# Mutations in a minibinder against cytochrome c552

The target is cytochrome c552 from Epsilonproteobacteria.

Target sequence: MLKKLLVFTMLFAIAYAQMDLTERGKQIFMKYNCNICHKPKDDAAGVGPSLETISIHYLGNERKLVDFLKGESNPIIEPQRFGIMKPQLYKTKHMFEEDYRALAYYLTSINKNQ

Starting binder sequence: SEEVRKVFEELARLSEQEPEEATDAKIDELLDKINLDEDLEAWSLAIDFAGQLSGPAREVAARVVRIMARIIERRQRQQ

The predicted pose of the binder on its target:
Amino acid sequence: MLKKLLVFTMLFAIAYAQMDLTERGKQIFMKYNCNICHKPKDDAAGVGPSLETISIHYLGNERKLVDFLKGESNPIIEPQRFGIMKPQLYKTKHMFEEDYRALAYYLTSINKNQ
Amino acid sequence: SEEVRKVFEELARLSEQEPEEATDAKIDELLDKINLDEDLEAWSLAIDFAGQLSGPAREVAARVVRIMARIIERRQRQQ
């Protein structure tokens, strides 16, 4: 009985550690309400670049997107509009490195999973 | 600040109770009462507020966020 409980708890921990980066990144994206401004495709209801546009500009360079999200690199999309995005980067300043990587993976995933 | 809180309370009321009265002109009028460039906490709170809504109220809140973005961008370009 005790061994079966330990096996179940270990399997749960393994499944949690195997959580898809896209899903973890989506949870972070929604948690910080990034979806209010960043829509899947460009449309009049959006405020910043769409996920499609982000994916195109950061394709193959997710590390640079992570650096941007951490405030460590300059914007390459609509740099004249960085002033409205900069406060949002401050909201996520204390996230762990793996959270930044998950968020960046999600932001570029729309072109990967279509 | 007290002014920011009052403005968002009225915007919330319009969003939830009178969405048809929440024209872009009315929203712009209310937002003119606060200095958004000096109070970026208001910008972050508006985004979070919109995230909590659904239906017509969320549509109004999203328009508020869009209008706020334009105001902030305009003022930053003037500096």
């Amino acid at each position: 009985m005790l061994k079966k409980l330990l096996v179940f708890t270990m399997l749960f921990a393994i499944a949690y550690a195997q959580m898809d980066l896209t899903e973890r990144g989506k949870q972070i994206f929604m948690k910080y309400n990034c979806n209010i401004c960043h829509k899947p495709k460009d449309d009049a209801a959006g405020v910043g670049p769409s996920l499609e546009t982000i994916s195109i500009h950061y394709l193959g360079n997710e590390r640079k997107l992570v650096d941007f999200l951490k405030g460590e690199s300059n914007p390459i999309i609509e740099p004249q509009r960085f002033g409205i995005m900069k406060p949002q980067l401050y909201k996520t300043k204390h996230m762990f490195e793996e959270d930044y990587r998950a968020l960046a993976y999600y932001l570029t995933s729309i072109n990967k999973n279509q | 600040s007290e002014e920011v809180r009052k403005v968002f309370e009225e915007l919330a009321r319009l969003s939830e109770q009178e969405p048809e009265e929440a024209t872009d002109a009315k929203i712009d009028e209310l937002l003119d009462k606060i200095n958004l460039d000096e109070d970026l906490e208001a910008w972050s709170l508006a985004i979070d507020f919109a995230g909590q809504l659904s239906g017509p109220a969320r549509e109004v809140a999203a328009r508020v966020v869009r209008i706020m973005a334009r105001i902030i961008e305009r003022r930053q370009r003037q500096q």

All structures and changes in binding described here come from computational prediction, with nothing measured at the bench.

## D48E+V65I+R66Q

With D48E+V65I+R66Q, the binder is predicted to bind far more weakly than the starting design. Originally, binder Asp48 on helix 3 hydrogen-bonds to target Asn33 and forms a salt bridge with target Lys91. On helix 4, binder Val65 rests against target Ile36, and binder Arg66 against target Ala45 and Val47. The mutant cannot be placed reliably, and no single mutation can be blamed. The starting sequence remains the working design.

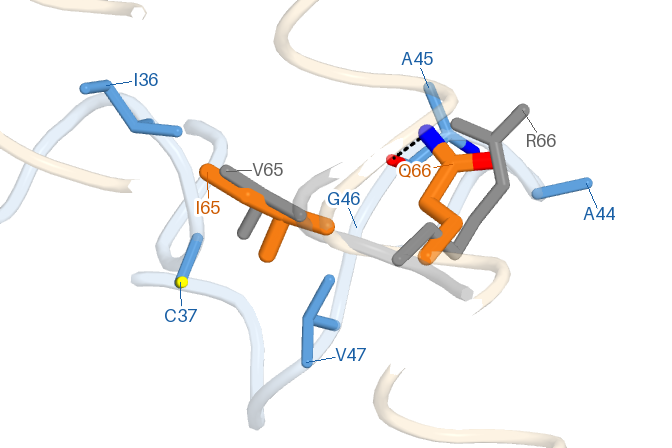
R66Q and V65I beside target Ile36, Cys37 and Ala44 to Val47, with old side chains gray, new ones orange and target residues blue. The close-ups each come from a single predicted structure, whose polar contacts are dashed; the discussion ignores those that don't recur across predictions.

## E73K

The modelled interface deteriorates sharply with E73K. Binder Glu73, on helix 4, lies against target Arg81 and Ile84 and forms a salt bridge with the arginine. Lysine reverses the charge, probably turning attraction into repulsion, although the mutant has no dependable bound structure to confirm this.

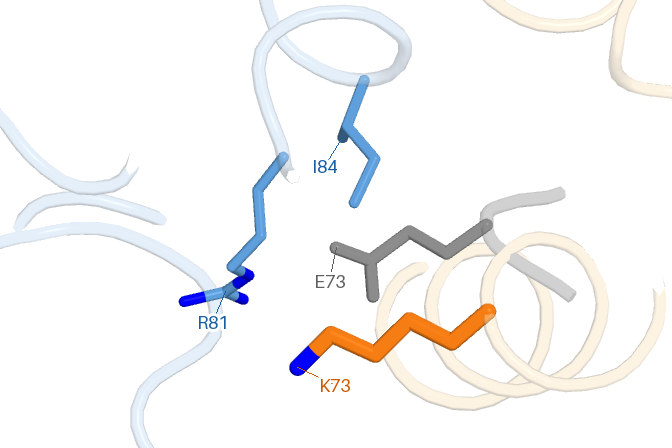
E73K with target Arg81 and Ile84.

## A50W+I72N+Q76Y

A50W+I72N+Q76Y is predicted to bind much worse. In the working design, binder Ala50 on helix 3 meets target Ile36, while binder Ile72 and Gln76 on helix 4 meet target Ile84 and Gly83, respectively. The aromatic replacements may be too large, and asparagine puts a polar group at a hydrophobic contact. With the mutant's position uncertain, these possibilities stay open.

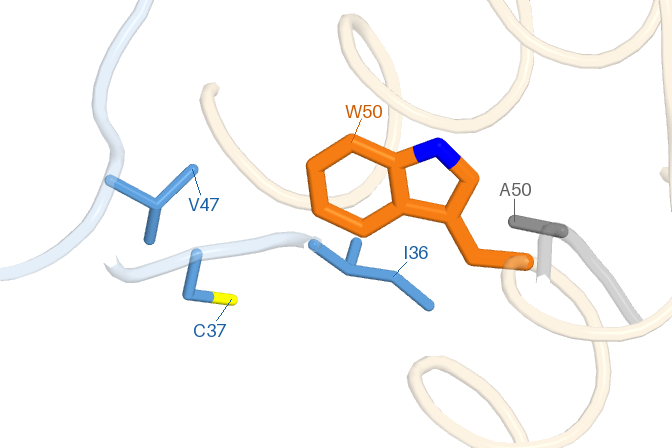
A50W with target Ile36, Cys37 and Val47.

## R58P

R58P makes the modelled interface deteriorate severely, leaving no well-defined binding mode. Binder Arg58, on helix 4, only brushes target Asn35 and Ile36, so lost contact seems too small an explanation. Proline lacks the backbone NH used in helical hydrogen bonding and may distort a helix that carries much of the interface.

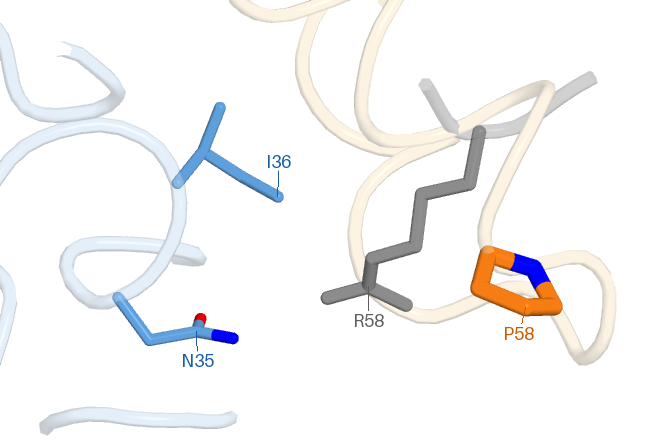
R58P laid onto the working design's pose, near target Asn35 and Ile36.

## D48Q+V65L+A69L

The D48Q+V65L+A69L design is predicted to bind far more weakly, and its placement is unresolved. Glutamine removes the charge that binder Asp48 offers target Lys91. The leucines add bulk to helix 4, where binder Val65 contacts target Ile36 and binder Ala69 grazes target Val47 and Ile84. Either charge loss or crowding could be responsible.

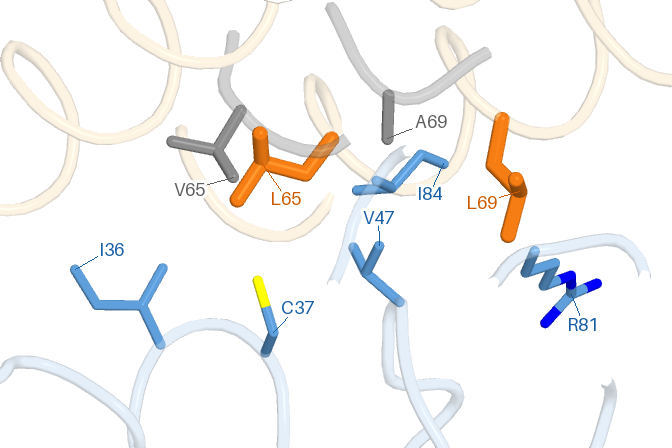
V65L and A69L with target Ile36, Cys37, Val47, Arg81 and Ile84.

## L40W+I47Y+D48G

Much worse binding is predicted for L40W+I47Y+D48G. All three sites are on helix 3, where binder Leu40 sits against target Pro87 and binder Ile47 against target Ile36. Large rings may fit these spots poorly, while glycine gives up the bonds to target Asn33 and Lys91 and could loosen the helix. No trustworthy complex emerges to distinguish these effects.

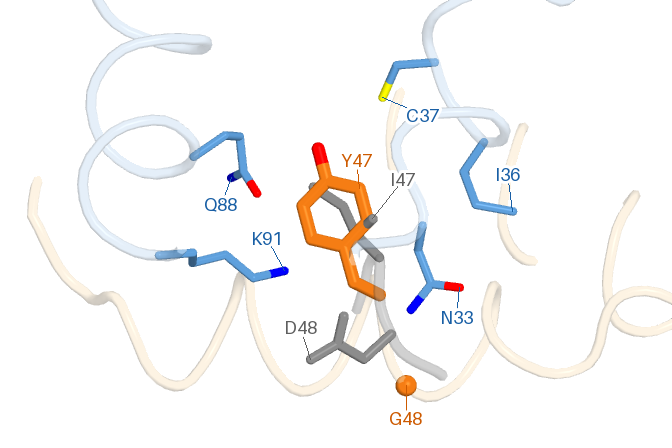
I47Y and D48G laid onto the working design's pose, with target Asn33, Ile36, Cys37, Gln88 and Lys91.

## V65A

V65A alone is predicted to bind much more weakly, with no clear docking position. Alanine lacks the branching methyl groups with which binder Val65 reaches target Ile36, so it plausibly leaves a hydrophobic gap. The earlier designs with isoleucine or leucine here hint that larger is no remedy, but both carry other mutations.

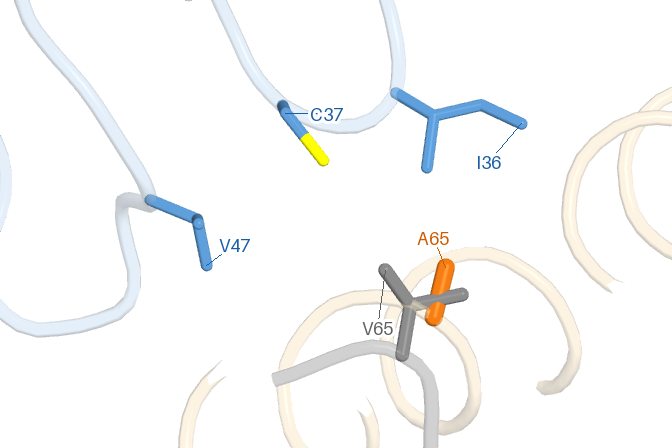
V65A with target Ile36, Cys37 and Val47.

## F49Y

With F49Y, the modelled interface improves. Neither phenylalanine nor tyrosine at this helix 3 position makes lasting contact with the target, so the contacts do not explain the gain. The added hydroxyl might act indirectly, by steadying the helix between binder Asp48 and Ala50. F49Y is carried forward in the working design.

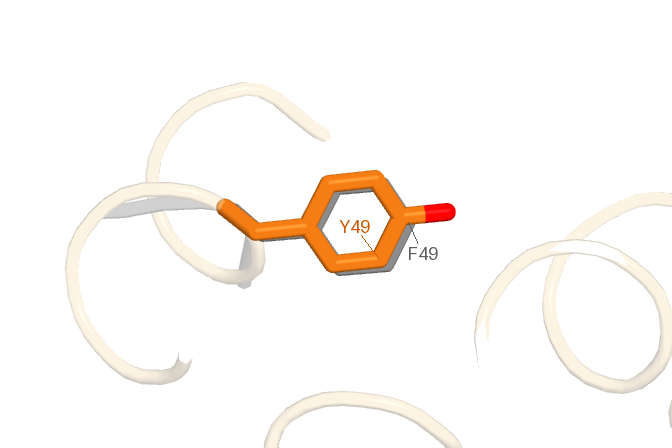
F49Y, with no target residue near enough to be drawn.

## L40A+R58K+I72L

Against the new working design, L40A+R58K+I72L is predicted to bind far worse. The mutated sites change little: binder Ala40 still meets target Pro87, binder Leu72 still meets target Ile84, and binder Lys58 skims target Ile36, though no longer Asn35.

The larger changes lie elsewhere. Binder Trp43 loses its hydrogen bond to the backbone of target Ile84 and its contact with target Pro87. Binder Ile47 moves from target Ile36 to Gln88, and binder Ala69 settles against target Val47. This suggests that helix 3 sits differently, though the responsible mutation is not isolated.

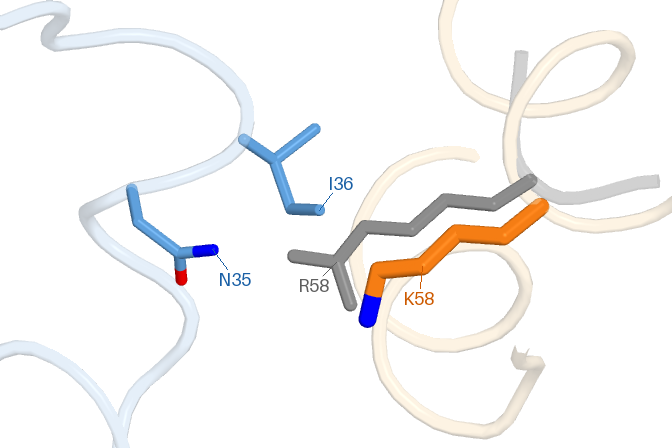
R58K with target Asn35 and Ile36.

## R58G

The R58G design is predicted to bind more weakly. Glycine gives up the light touch of binder Arg58 on target Asn35 and Ile36, and a new contact between binder Ile47 and target Gln88 does not compensate. Like proline, glycine is poorly suited to helices, so a less stable helix 4 may contribute.

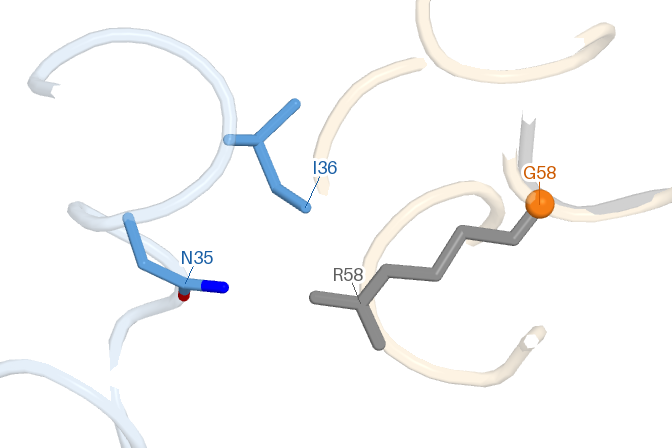
R58G with target Asn35 and Ile36.

## W43F

W43F leaves predicted binding about the same. Binder Trp43, on helix 3, covers target Ile84 and Pro87 and hydrogen-bonds to the Ile84 backbone. Phenylalanine has no ring NH to donate and keeps only the packing against Ile84. An aromatic ring on that residue therefore appears sufficient, with the hydrogen bond dispensable. The working design is unchanged.

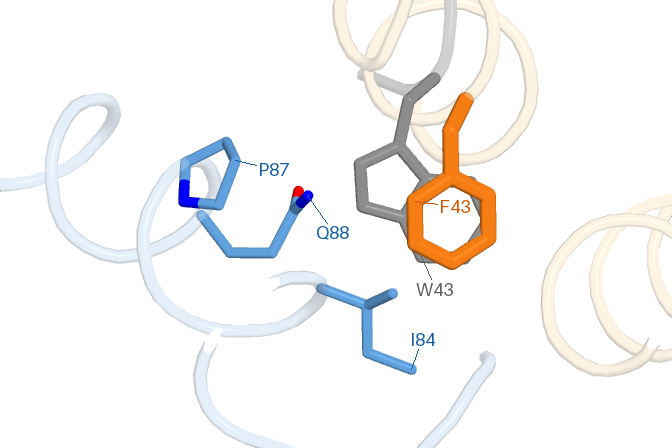
W43F with target Ile84, Pro87 and Gln88.

## L40I

The modelled interface holds roughly steady with L40I. Binder Ile40 lies against target Pro87 just as leucine does, suggesting that the proline ring accepts either branching pattern in a hydrophobic partner of this size. The mutation is not kept.

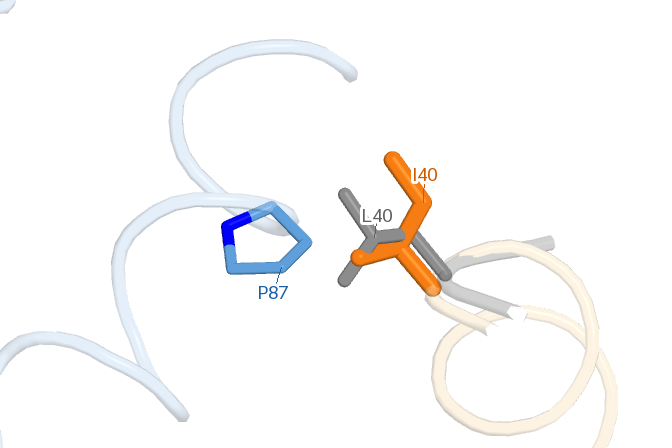
L40I with target Pro87.

## R58T

Under R58T, the modelled interface deteriorates. Binder Thr58 has no persistent target contact, whereas arginine just reaches target Asn35 and Ile36. Threonine, glycine and proline are all shorter than arginine and less favorable in a helix, so both reach and helix stability remain plausible reasons for the preference here.

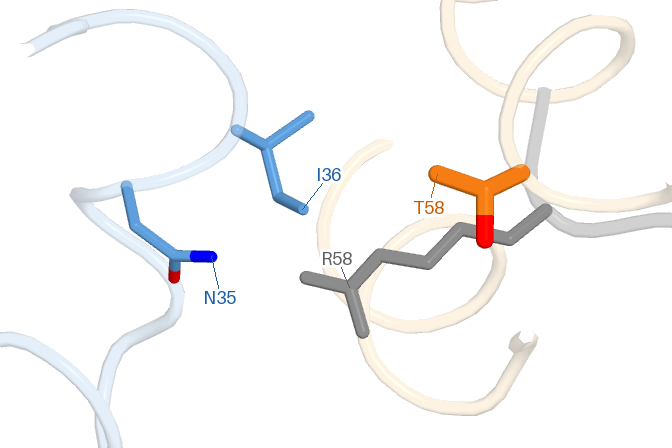
R58T with target Asn35 and Ile36.

## D28E

D28E is predicted to bind about as well as the working design and is not adopted. Binder position 28, on helix 2, does not engage the target with either side chain. Lengthening it while keeping its negative charge apparently matters little.

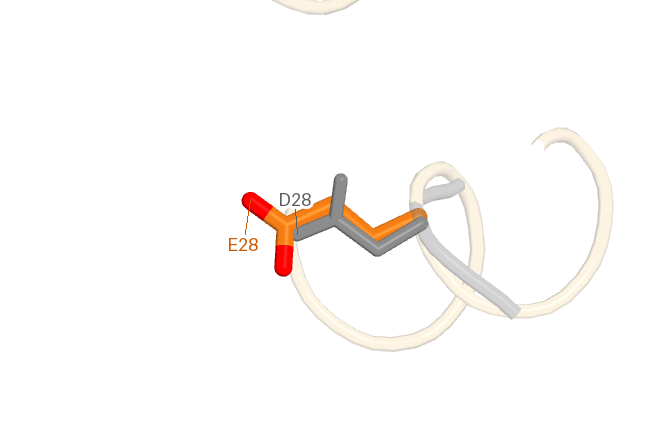
D28E, with no target residue close enough to show.

## S15I+W43F+L53Q

Predicted binding is essentially unchanged by S15I+W43F+L53Q. Binder positions 15, on helix 1, and 53, in a loop, form no stable target contact before or after. Binder Phe43 again retains target Ile84 packing while losing the hydrogen bond and the Pro87 contact. The result resembles W43F alone, and the working design stays as it is.

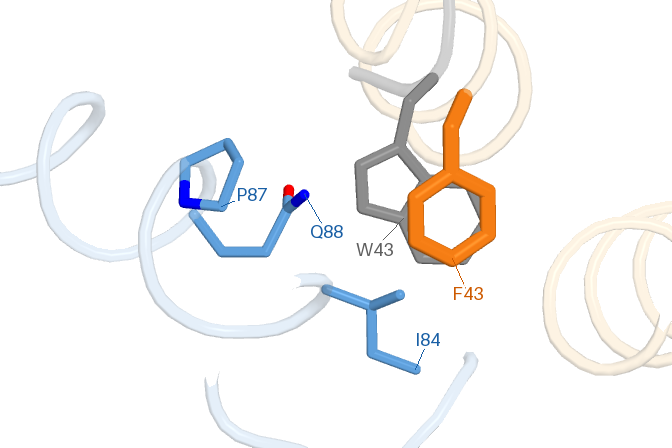
W43F in this triple mutant, with target Ile84, Pro87 and Gln88.

## A69I

A69I is predicted to bind far more weakly, and the binder finds no convincing seat on the target. Binder Ala69, on helix 4, only grazes target Val47 and Ile84, but a light contact need not mean spare room. The branched isoleucine probably crowds the interface or neighboring binder residues, which would also fit the earlier design containing A69L.

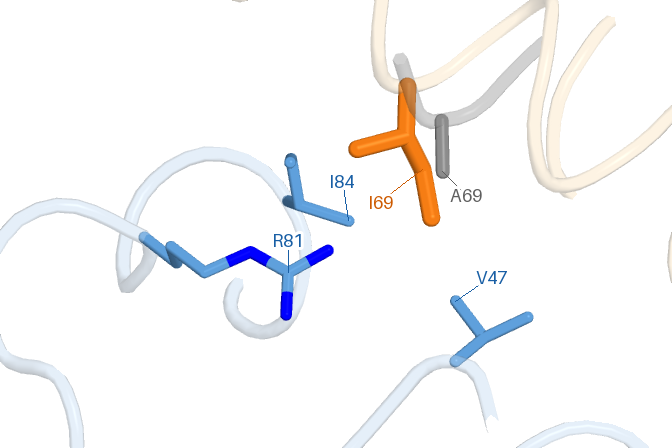
A69I with target Val47, Arg81 and Ile84.

## D39Q+W43F+Q76E

D39Q+W43F+Q76E is predicted to bind much more tightly and becomes the working design. Binder position 39, on helix 3, still makes no regular target contact, and binder Phe43 rests on target Ile84. On helix 4, binder Glu76 sits against target Gly83, where Gln76 in the preceding working design only brushes Gly83 and Ile84. Binder Leu40 gains target Ile84, binder Ile47 gains target Cys37 and Gln88, and binder Ile72 loses target Ile84.

Closer packing along helix 3 may underlie the gain. Since W43F alone is neutral, D39Q, Q76E or some combination of the three is the likely source.

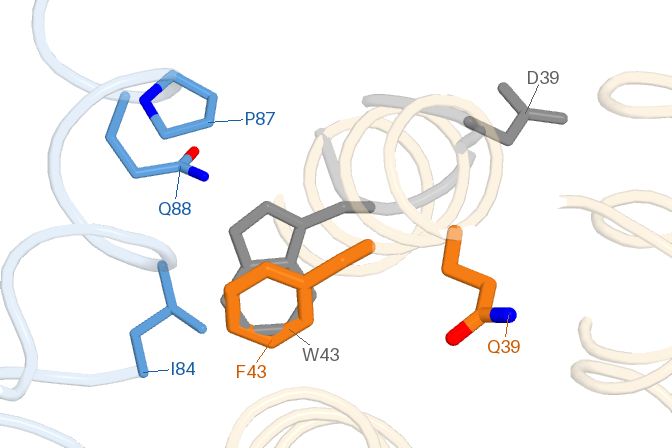
W43F and D39Q with target Ile84, Pro87 and Gln88.

## R66K+E73V+E76D

The modelled interface deteriorates with R66K+E73V+E76D, all on helix 4. Binder Lys66 keeps target Ala45 and Val47 and adds a hydrogen bond to the backbone of target Ala44. Binder Val73 still touches target Arg81 and Ile84 but cannot form the salt bridge, and the shorter binder Asp76 scarcely reaches target Gly83. Binder Ile72 regains target Ile84, while binder Leu40 loses target Pro87. Given E73K, the missing salt bridge is a reasonable suspect, though it is not isolated here.

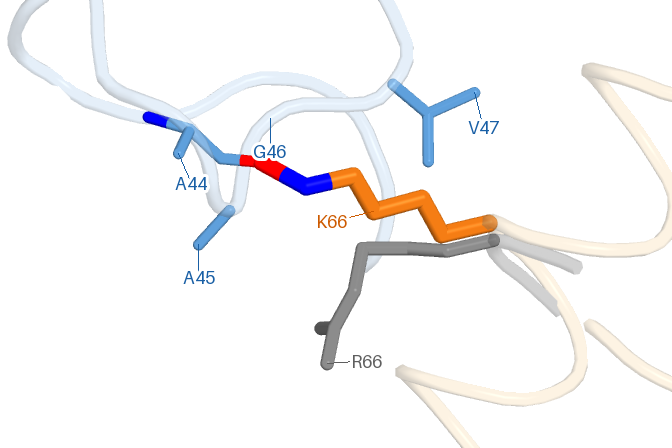
R66K with target Ala44, Ala45, Gly46 and Val47.

## D39Q+W43F+F49Y+Q76E

The best design overall carries D39Q+W43F+F49Y+Q76E. It is predicted to bind far more tightly than the starting design, with a confidently modelled interface.

Final binder sequence: SEEVRKVFEELARLSEQEPEEATDAKIDELLDKINLDEQLEAFSLAIDYAGQLSGPAREVAARVVRIMARIIERRERQQ

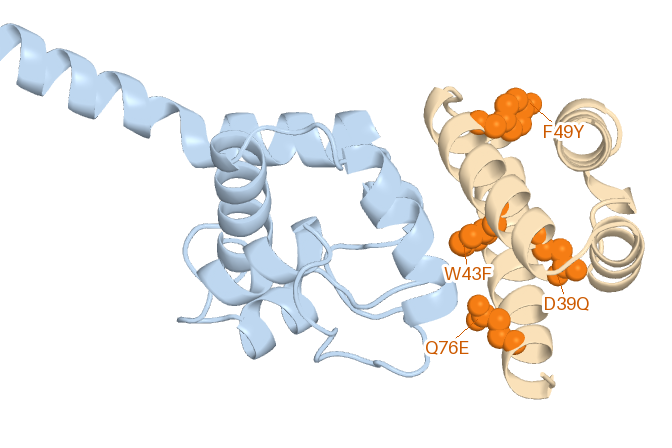
The whole final complex, with the target pale blue, the binder pale orange and side chains that differ from the start as orange spheres.

The predictions favor a binder whose helices 3 and 4 present a closely fitted hydrophobic face. Binder Ile47, Ala50 and Val65 gather around target Ile36. Leucine or isoleucine at binder position 40 suits target Pro87, and phenylalanine or tryptophan at position 43 suits target Ile84. The long side chain of binder Arg66 covers target Ala45 and Val47, while position 69 fares best as alanine.

Around this face, the predictions favor acidic partners for the target's basic residues: binder Asp48 for target Lys91, with a hydrogen bond to target Asn33, and binder Glu73 for target Arg81. In the final model, binder Ser44 also hydrogen-bonds to target Gln88 and, through its backbone, to Lys91, and binder Glu76 meets target Gly83. Binder Tyr49 and Arg58 are preferred despite little or no direct contact.

The mutations to avoid, on these predictions, are those that shrink binder Val65, enlarge Ala69, reverse the charge of Glu73 or put a poor helix former at position 58. Large rings at binder positions 40, 47 and 50 and replacements of Asp48 also look unfavorable, though that evidence comes only from combined mutations.